Changing a minibinder against a Fido domain protein

The target was a Fido domain-containing protein from Meiothermus hypogaeus.

Target sequence: MALPSASFFYRYKGHRYPTGKLVEVLHRNALVRYGGLEGVRDKSALESALYAPISTAGGEDAYPTFFSKVAALGFRLVRNHAFHDANKRTAWLVVETTLHANNYYISRPAIEIEDIMVMMAAGYLSIEGFRVFLLIACNQDYTDKHL

Starting binder sequence: SKKELLRKYAKQFKDNGLLTEEQFEELVEKAFKMLDNGDDSADIVYLFAKAAQVNFDNVSDRHIMIKIILVLA

The predicted pose of the binder on its target:
Amino acid sequence: MALPSASFFYRYKGHRYPTGKLVEVLHRNALVRYGGLEGVRDKSALESALYAPISTAGGEDAYPTFFSKVAALGFRLVRNHAFHDANKRTAWLVVETTLHANNYYISRPAIEIEDIMVMMAAGYLSIEGFRVFLLIACNQDYTDKHL
Amino acid sequence: SKKELLRKYAKQFKDNGLLTEEQFEELVEKAFKMLDNGDDSADIVYLFAKAAQVNFDNVSDRHIMIKIILVLA
Repeated sequence: MALPSASFFYRYKGHRYPTGKLVEVLHRNALVRYGGLEGVRDKSALESALYAPISTAGGEDAYPTFFSKVAALGFRLVRNHAFHDANKRTAWLVVETTLHANNYYISRPAIEIEDIMVMMAAGYLSIEGFRVFLLIACNQDYTDKHL
Repeated sequence: SKKELLRKYAKQFKDNGLLTEEQFEELVEKAFKMLDNGDDSADIVYLFAKAAQVNFDNVSDRHIMIKIILVLA
């Protein structure tokens, strides 16, 4: 699977996932109103998060479903501290943009989203917990094992 | 077309009160020049975010930015 540097997304197993270019664009945009130090603090932390959707263990995807891949991506972006500032806001922008690119839409209030991201950053929300939140927030059946 | 969609989304920023009429026309003119020049889509996205001073905590304004990204994707 190629991760083309010029495109915002790559395709993998029927879905679109963000490239490093998109993540850096969204991070730069997240700083427009509030400021903060631009740029990647830890490049390998960013790369680790970007590889979540295509990660494998034992020849199988580590995160087998679309929502588990997106949850892992958001989780790693928050927990790995890839940017100097705005890590939580950037992680959410990446998650929401990726969901929209795959025709899934969140309609939850900003305060609820902020609470979820704070909990995840503090270590109180797992990848699976975040996956369940995303499914509920997108009005999907969270018991569907194929999502 | 990309130009039609970008003008539409710039107008939504104006209708939301983020741009004056003059700022809207300047944004559209510059965005179209950048498209014609083959400028990096990342720079065009940033042009919109900067011009409208987008508040990413505002759901409506954030969603307009996501639509701009998807047009340029």

However plausible they seem, all structures and binding effects here were computed, not measured.

1. L5K+F56Y changed the binder's Leu5, which had no lasting target contact, and its loop residue Phe56, which rested against the target's Asn29 and Leu93. The pair was predicted to boost binding and became the parent sequence, the base for further changes until bettered. Tyr56 kept both contacts and added a hydrogen bond to Asn29. Its hydroxyl may have suited this partly polar spot, though neither change was tested alone.

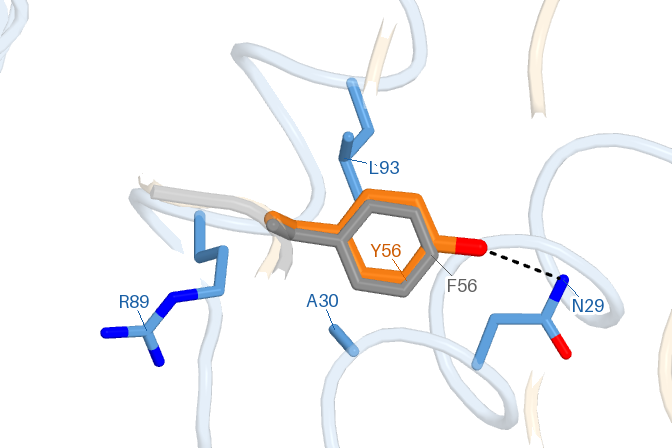
F56Y, with the old side chain gray, the new one orange, and target residues including Asn29 and Leu93 blue. Dashes in these pictures mark polar contacts in a single prediction; the text follows the consensus of the predictions, so the two can differ.

2. S41F+Y56L+I66L altered that tyrosine, Ser41 beside target Phe8, and Ile66, which lay in helix 4 against target Glu96, Thr97 and His100. The variant was computed to be highly unfavorable. No reliable bound structure emerged to explain why, although leucine could not have supplied the tyrosine's hydrogen bond.

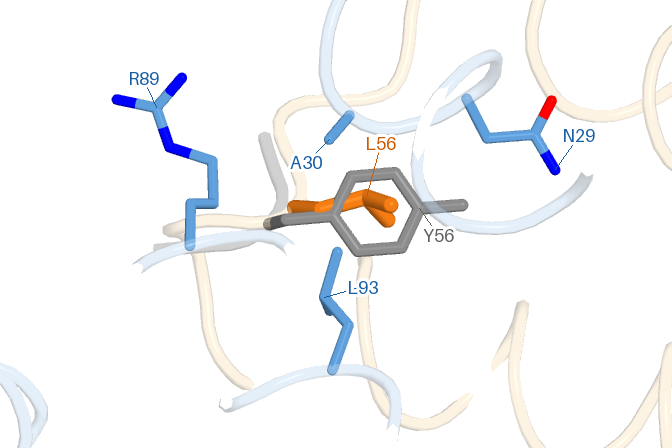
Y56L beside target Asn29, Ala30, Arg89 and Leu93.

3. Q53P+I66F replaced loop residue Gln53, which grazed target Val32 and Arg33, and Ile66 on the target's Glu96, Thr97 and His100. This was predicted to diminish binding. Phe66 traded Thr97 for target Leu93, while binder Tyr56 left target Asn29 for Tyr34. Proline's rigid backbone may have shifted the loop.

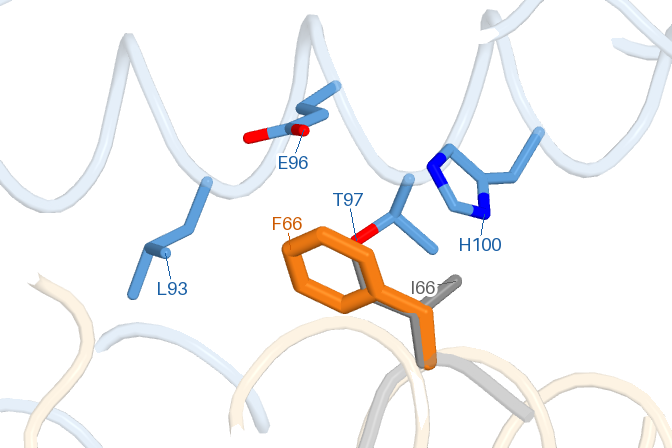
I66F among target Leu93, Glu96, Thr97 and His100.

4. M65R+L70M involved two helix 4 residues: Met65 brushed target Asn29, and Leu70 sat against target Phe9, His100 and Ala101. The changes were predicted to be severely damaging, and the binder could not be placed reliably. A charge at position 65 may have been hard to accommodate, but the cause remained open.

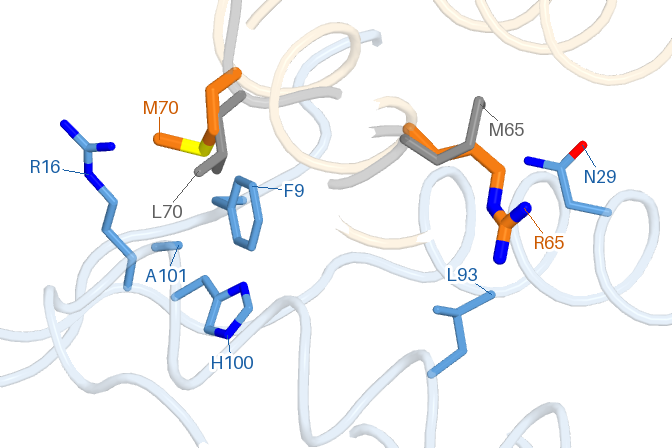
M65R+L70M with target residues including Phe9, Asn29 and His100.

5. I66F alone put a ring where isoleucine had met target Glu96, Thr97 and His100. It was computed to be unfavorable. Phe66 kept those neighbors and reached target Leu93, but binder Arg62 lost its own contact with Leu93, suggesting that the larger side chain partly displaced existing packing.

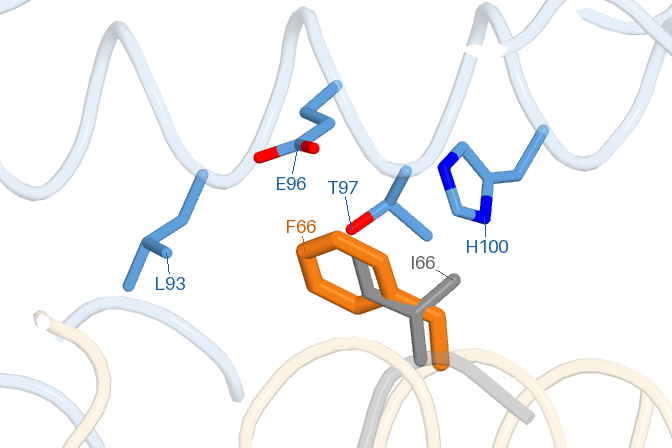
I66F beside target Leu93, Glu96, Thr97 and His100.

6. Q53P+N55V+L70D changed Gln53 and Asn55, both near target Arg33, and Leu70 on target Phe9, His100 and Ala101. Together they were predicted to diminish binding sharply. Without a dependable model of the complex, the effects of stiffening the loop and adding a charge could not be separated.

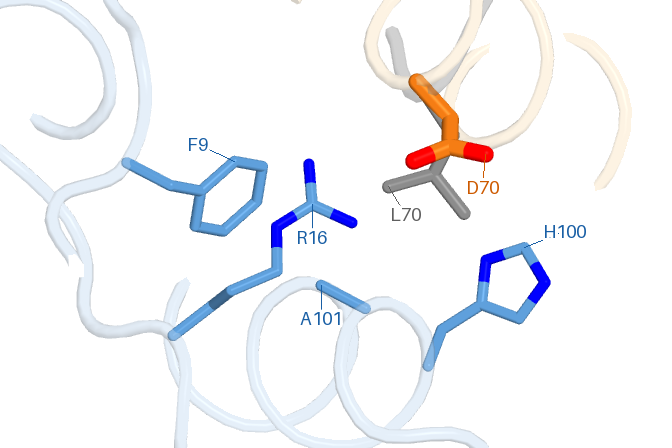
L70D with target Phe9, Arg16, His100 and Ala101.

7. A42T+K50Y+Q53H replaced residues with only glancing contacts: Ala42 near target Phe8, Lys21 and Val25, and Lys50 and Gln53 near target Val32. The result was computed to be strongly unfavorable. Thr42 and His53 made closer contacts, but binder Asp43 lost its salt bridge to target Arg28, and binder Tyr46 slipped off Val32. The added bulk may have nudged helix 3 out of position.

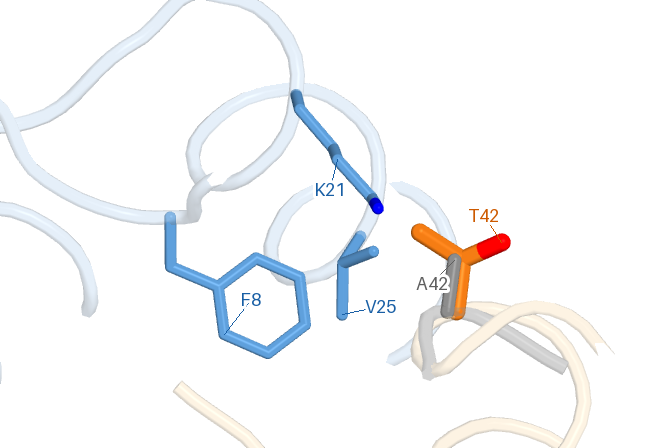
A42T facing target Phe8, Lys21 and Val25.

8. In V59A+H63R+A73F, the original Val59 had skimmed target Arg108, His63 had hydrogen-bonded to target Glu96 and leaned on His100, and Ala73 had met target Phe8 and Phe9. The variant was predicted to be very damaging and gave no trustworthy complex. Crowding at the binder's last residue was one untested possibility.

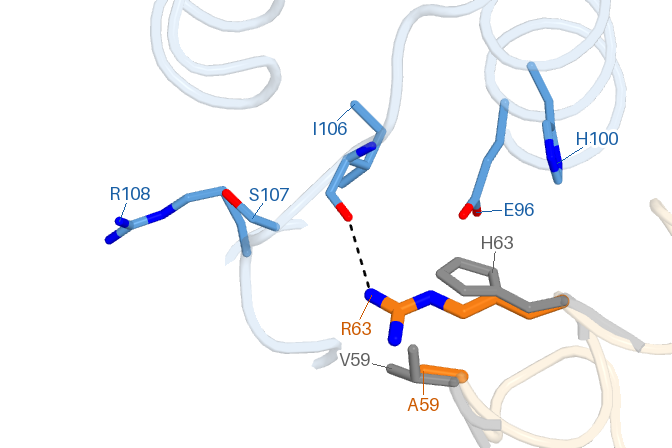
V59A+H63R near target Glu96, His100 and Arg108.

9. Y46E+H63R removed the helix 3 tyrosine lying across target Arg28 and Val32, along with the histidine at target Glu96 and His100. This was predicted to diminish binding greatly. Glu46 formed a salt bridge with Arg28, and Arg63 with Glu96, but binder Asp43 lost its bridge to Arg28. Glu46 may simply have competed with Asp43 while giving up the ring's packing.

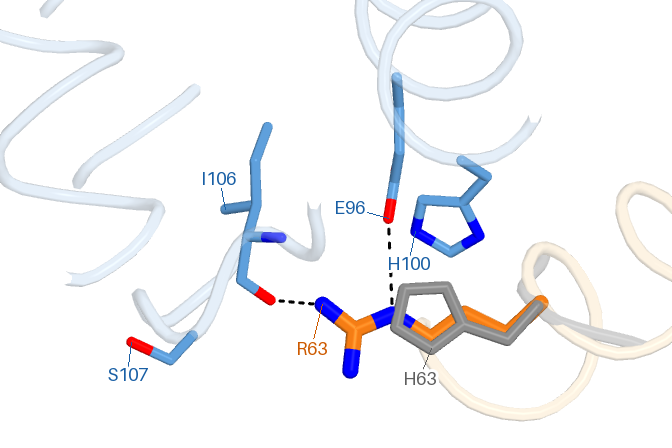
H63R with target Glu96, His100, Ile106 and Ser107.

10. I66T+L72N made two helix 4 residues polar: Ile66, seated on target Glu96, Thr97 and His100, and Leu72, just within reach of target Phe8. The pair was computed to be highly unfavorable. The binding arrangement was uncertain, but losing hydrophobic surface could have weakened either the interface or the binder's fold.

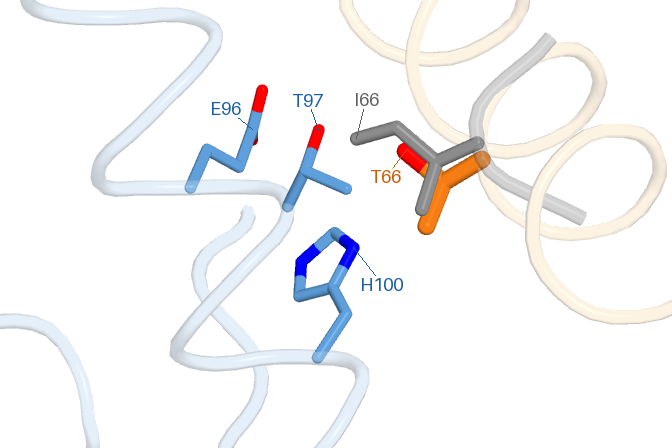
I66T against target Glu96, Thr97 and His100.

11. S41D+V59I+H63R changed Ser41 on target Phe8, Val59 near target Arg108, and His63 at target Glu96 and His100. The combination was predicted to be damaging. Asp41 still met Phe8, Ile59 remained peripheral, and Arg63 paired with Glu96 and hydrogen-bonded to the backbone of target Ile106. These contacts did not explain the decline.

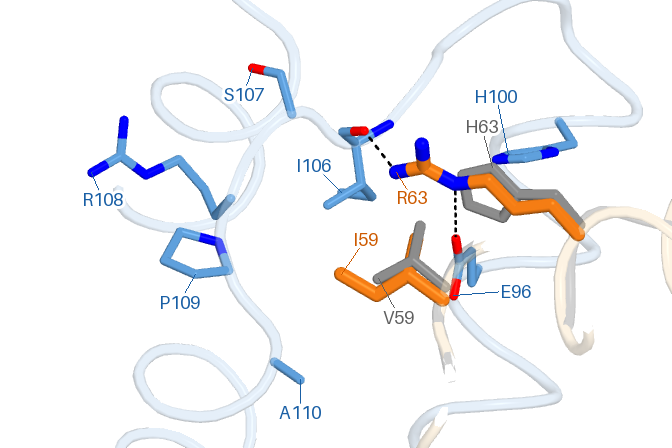
V59I+H63R near target Glu96, His100, Ile106 and Arg108.

12. Y46R+I66L exchanged the ring on target Arg28 and Val32 and reshaped the side chain on target Glu96, Thr97 and His100. The changes were predicted to diminish binding steeply, leaving no credible bound model. Repulsion between the new arginine and Arg28 may have contributed.

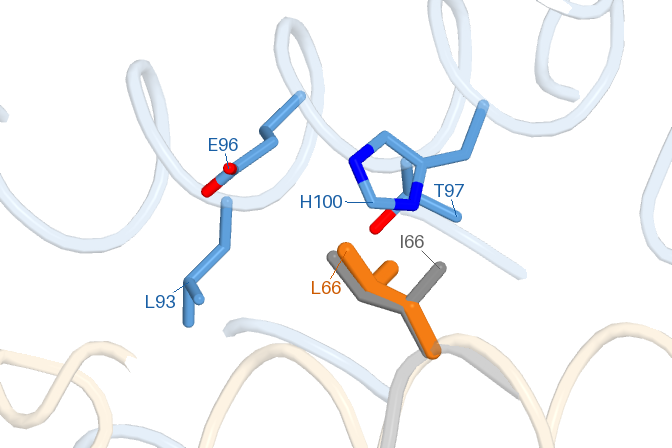
I66L, with the variant laid onto the parent's pose, near target Leu93, Glu96, Thr97 and His100.

13. D40E+R62M altered two salt bridges, from binder Asp40 to target Lys21 and from binder Arg62 to target Glu96. The variant was computed to be very unfavorable. Glu40 hardly reached Lys21, and Met62 retained only the arginine's contact with target Leu93. The lost charge pairs were the likely cause, though their shares were unknown.

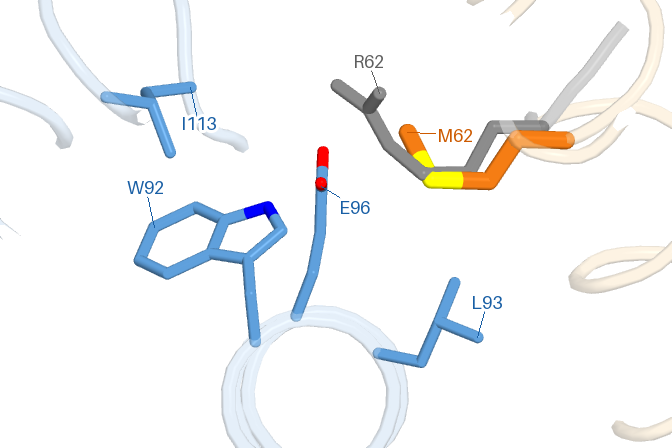
R62M among target Trp92, Leu93, Glu96 and Ile113.

14. F32E+I66F+K67D combined the change at Ile66, on target Glu96, Thr97 and His100, with acids replacing Phe32 in helix 2 and Lys67 in helix 4, neither of which had a persistent target contact. The set was predicted to be advantageous and became the parent sequence. Phe66 again reached target Leu93, Asp67 hydrogen-bonded to His100, and binder Asp57 and Val59 settled against target Ala110 and Ser107, respectively. Since I66F alone had been a setback, one or both companions apparently tipped the balance, perhaps through the new hydrogen bond.

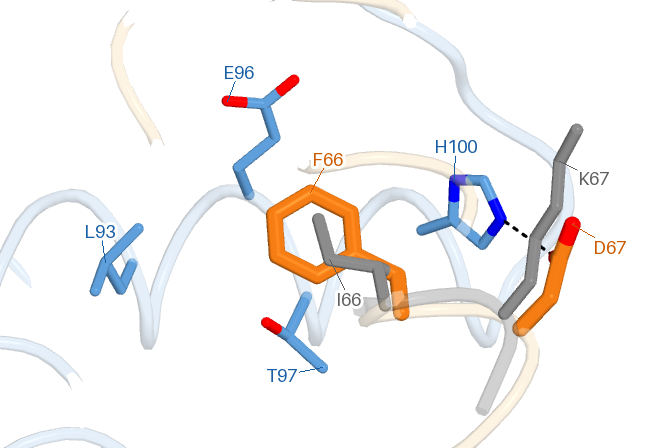
I66F+K67D beside target Leu93, Glu96, Thr97 and His100.

15. Y46F+N55V took the hydroxyl from the ring on target Arg28 and Val32 and replaced the asparagine on target Arg33. The pair was predicted to be tolerated, with no clear gain, and was not kept. Both new residues preserved that packing, and Val55 added a backbone hydrogen bond to target Arg89. At position 46, the ring seemed to matter more than the hydroxyl.

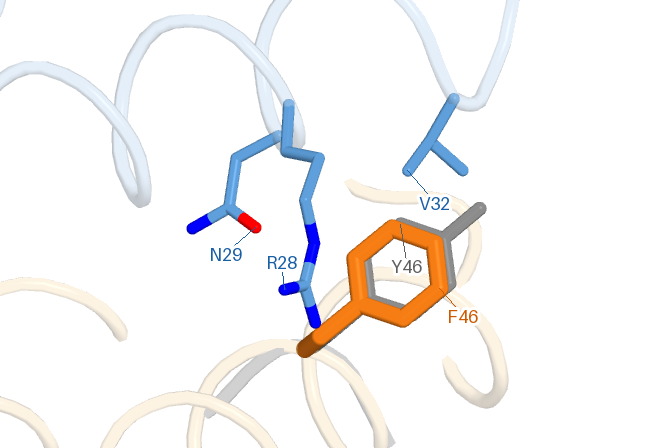
Y46F with target Arg28, Asn29 and Val32.

16. L70D alone placed an acid where leucine now touched target Phe9 and Ala101. It was computed to be roughly neutral, so the parent sequence kept Leu70. Asp70 gave up the packing but formed a salt bridge with target Arg16, which plausibly compensated.

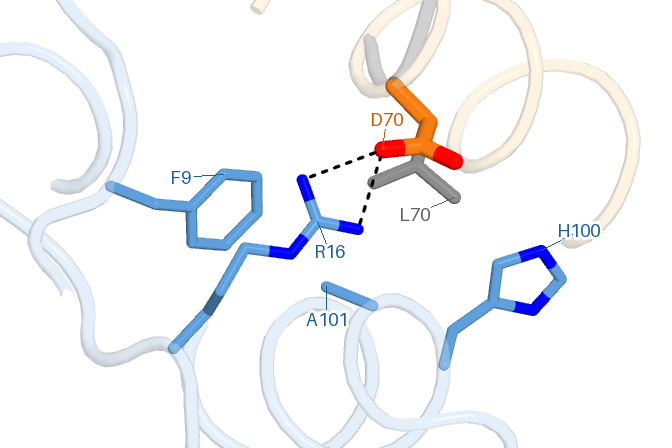
L70D near target Phe9, Arg16, His100 and Ala101.

17. Q53P alone changed the loop glutamine, whose backbone now hydrogen-bonded to target Arg33. Proline was predicted to diminish binding. That bond disappeared, and binder Tyr56 lost its hold on target Asn29, as in variant 3. The repeat suggested that proline distorted the loop beyond its own position.

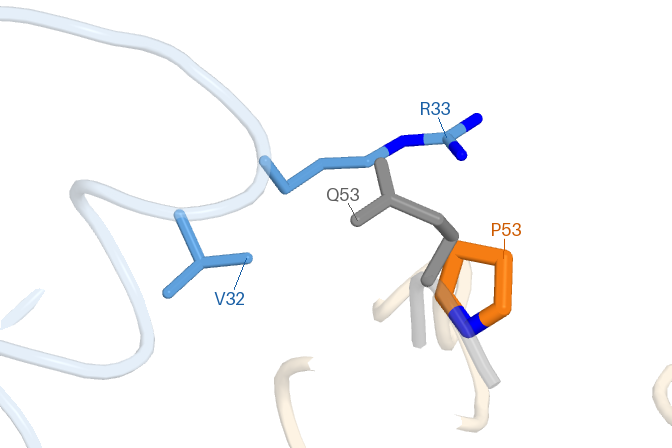
Q53P next to target Val32 and Arg33.

18. Y46W+V59F+R62Y introduced large aromatics in place of Tyr46 on target Arg28 and Val32, Val59 on target Ser107, and Arg62, the partner of target Glu96. This was predicted to be severely damaging. No convincing complex was found, but extra bulk and the loss of the arginine's charge were both reasonable suspects.

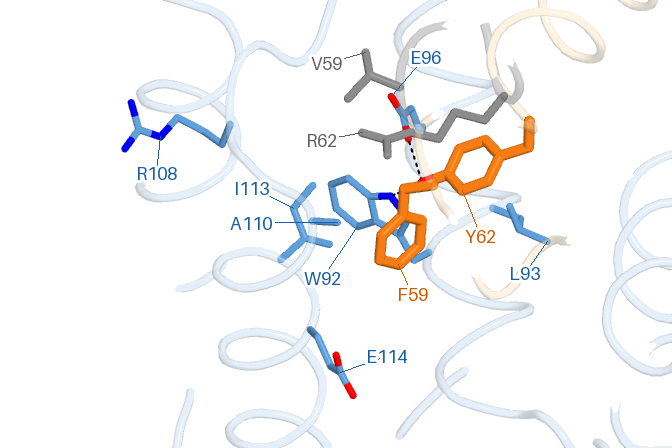
V59F+R62Y with target residues including Trp92, Glu96 and Arg108.

19. V54G removed a loop side chain that had only brushed target Arg33. The change was computed to be favorable and was kept. Gly54 made a backbone hydrogen bond to target Arg89, binder Tyr56 shifted its packing from target Asn29 to Trp92, and binder Arg62 bonded to the backbone of target Ile106. Glycine's flexibility probably let the loop resettle, outweighing losses such as binder Asp57's salt bridge to Arg89.

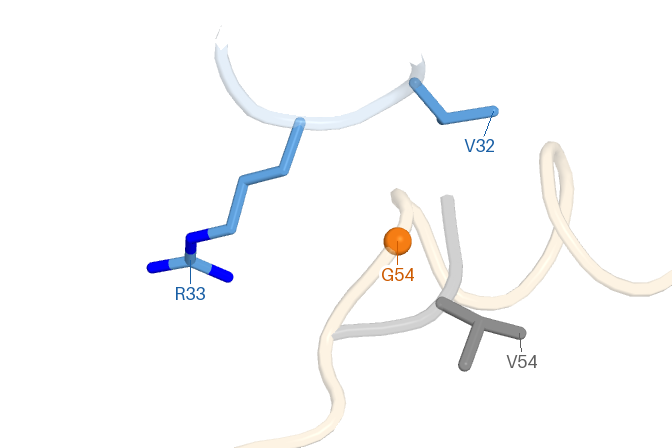
V54G beside target Val32 and Arg33.

Variant 19 was the best design overall. It carried L5K+F32E+V54G+F56Y+I66F+K67D, which together were predicted to boost binding greatly over the start, with a confidently modelled interface.

Final binder sequence: SKKEKLRKYAKQFKDNGLLTEEQFEELVEKAEKMLDNGDDSADIVYLFAKAAQGNYDNVSDRHIMFDIILVLA

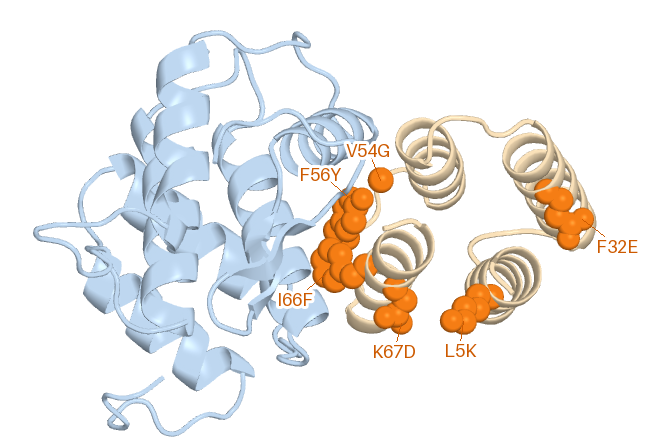
The final complex, with the target pale blue, the binder pale orange, and side chains that differ from the start as orange spheres.

The predictions favored a binder with hydrophobic packing flanked by charge pairs. In helix 3, that meant Val45 on target Phe8 and Val25, and tyrosine or phenylalanine at 46 across target Arg28 and Val32. In helix 4, it meant a hydrophobic residue at 66 against target Thr97 and His100, with phenylalanine favored only alongside Glu32 and Asp67, while Ile69 and the terminal Ala73 covered target Phe8. Position 70 accepted either leucine or, in the later parent sequence, aspartate. The binder's Asp40, Asp43 and Arg62 paired with the target's Lys21, Arg28 and Glu96, respectively, and variants that broke these pairs fared much worse, though always with several changes at once.

In the loop between those helices, the predictions favored glycine at 54 and an aromatic at 56 against target Leu93, and argued against proline at 53. More tentatively, since these changes were never isolated, they disfavored a charge at 46, arginine at 63, and leucine or threonine at 66. New contacts alone were a poor guide, as several variants gained them while disturbing those already in place.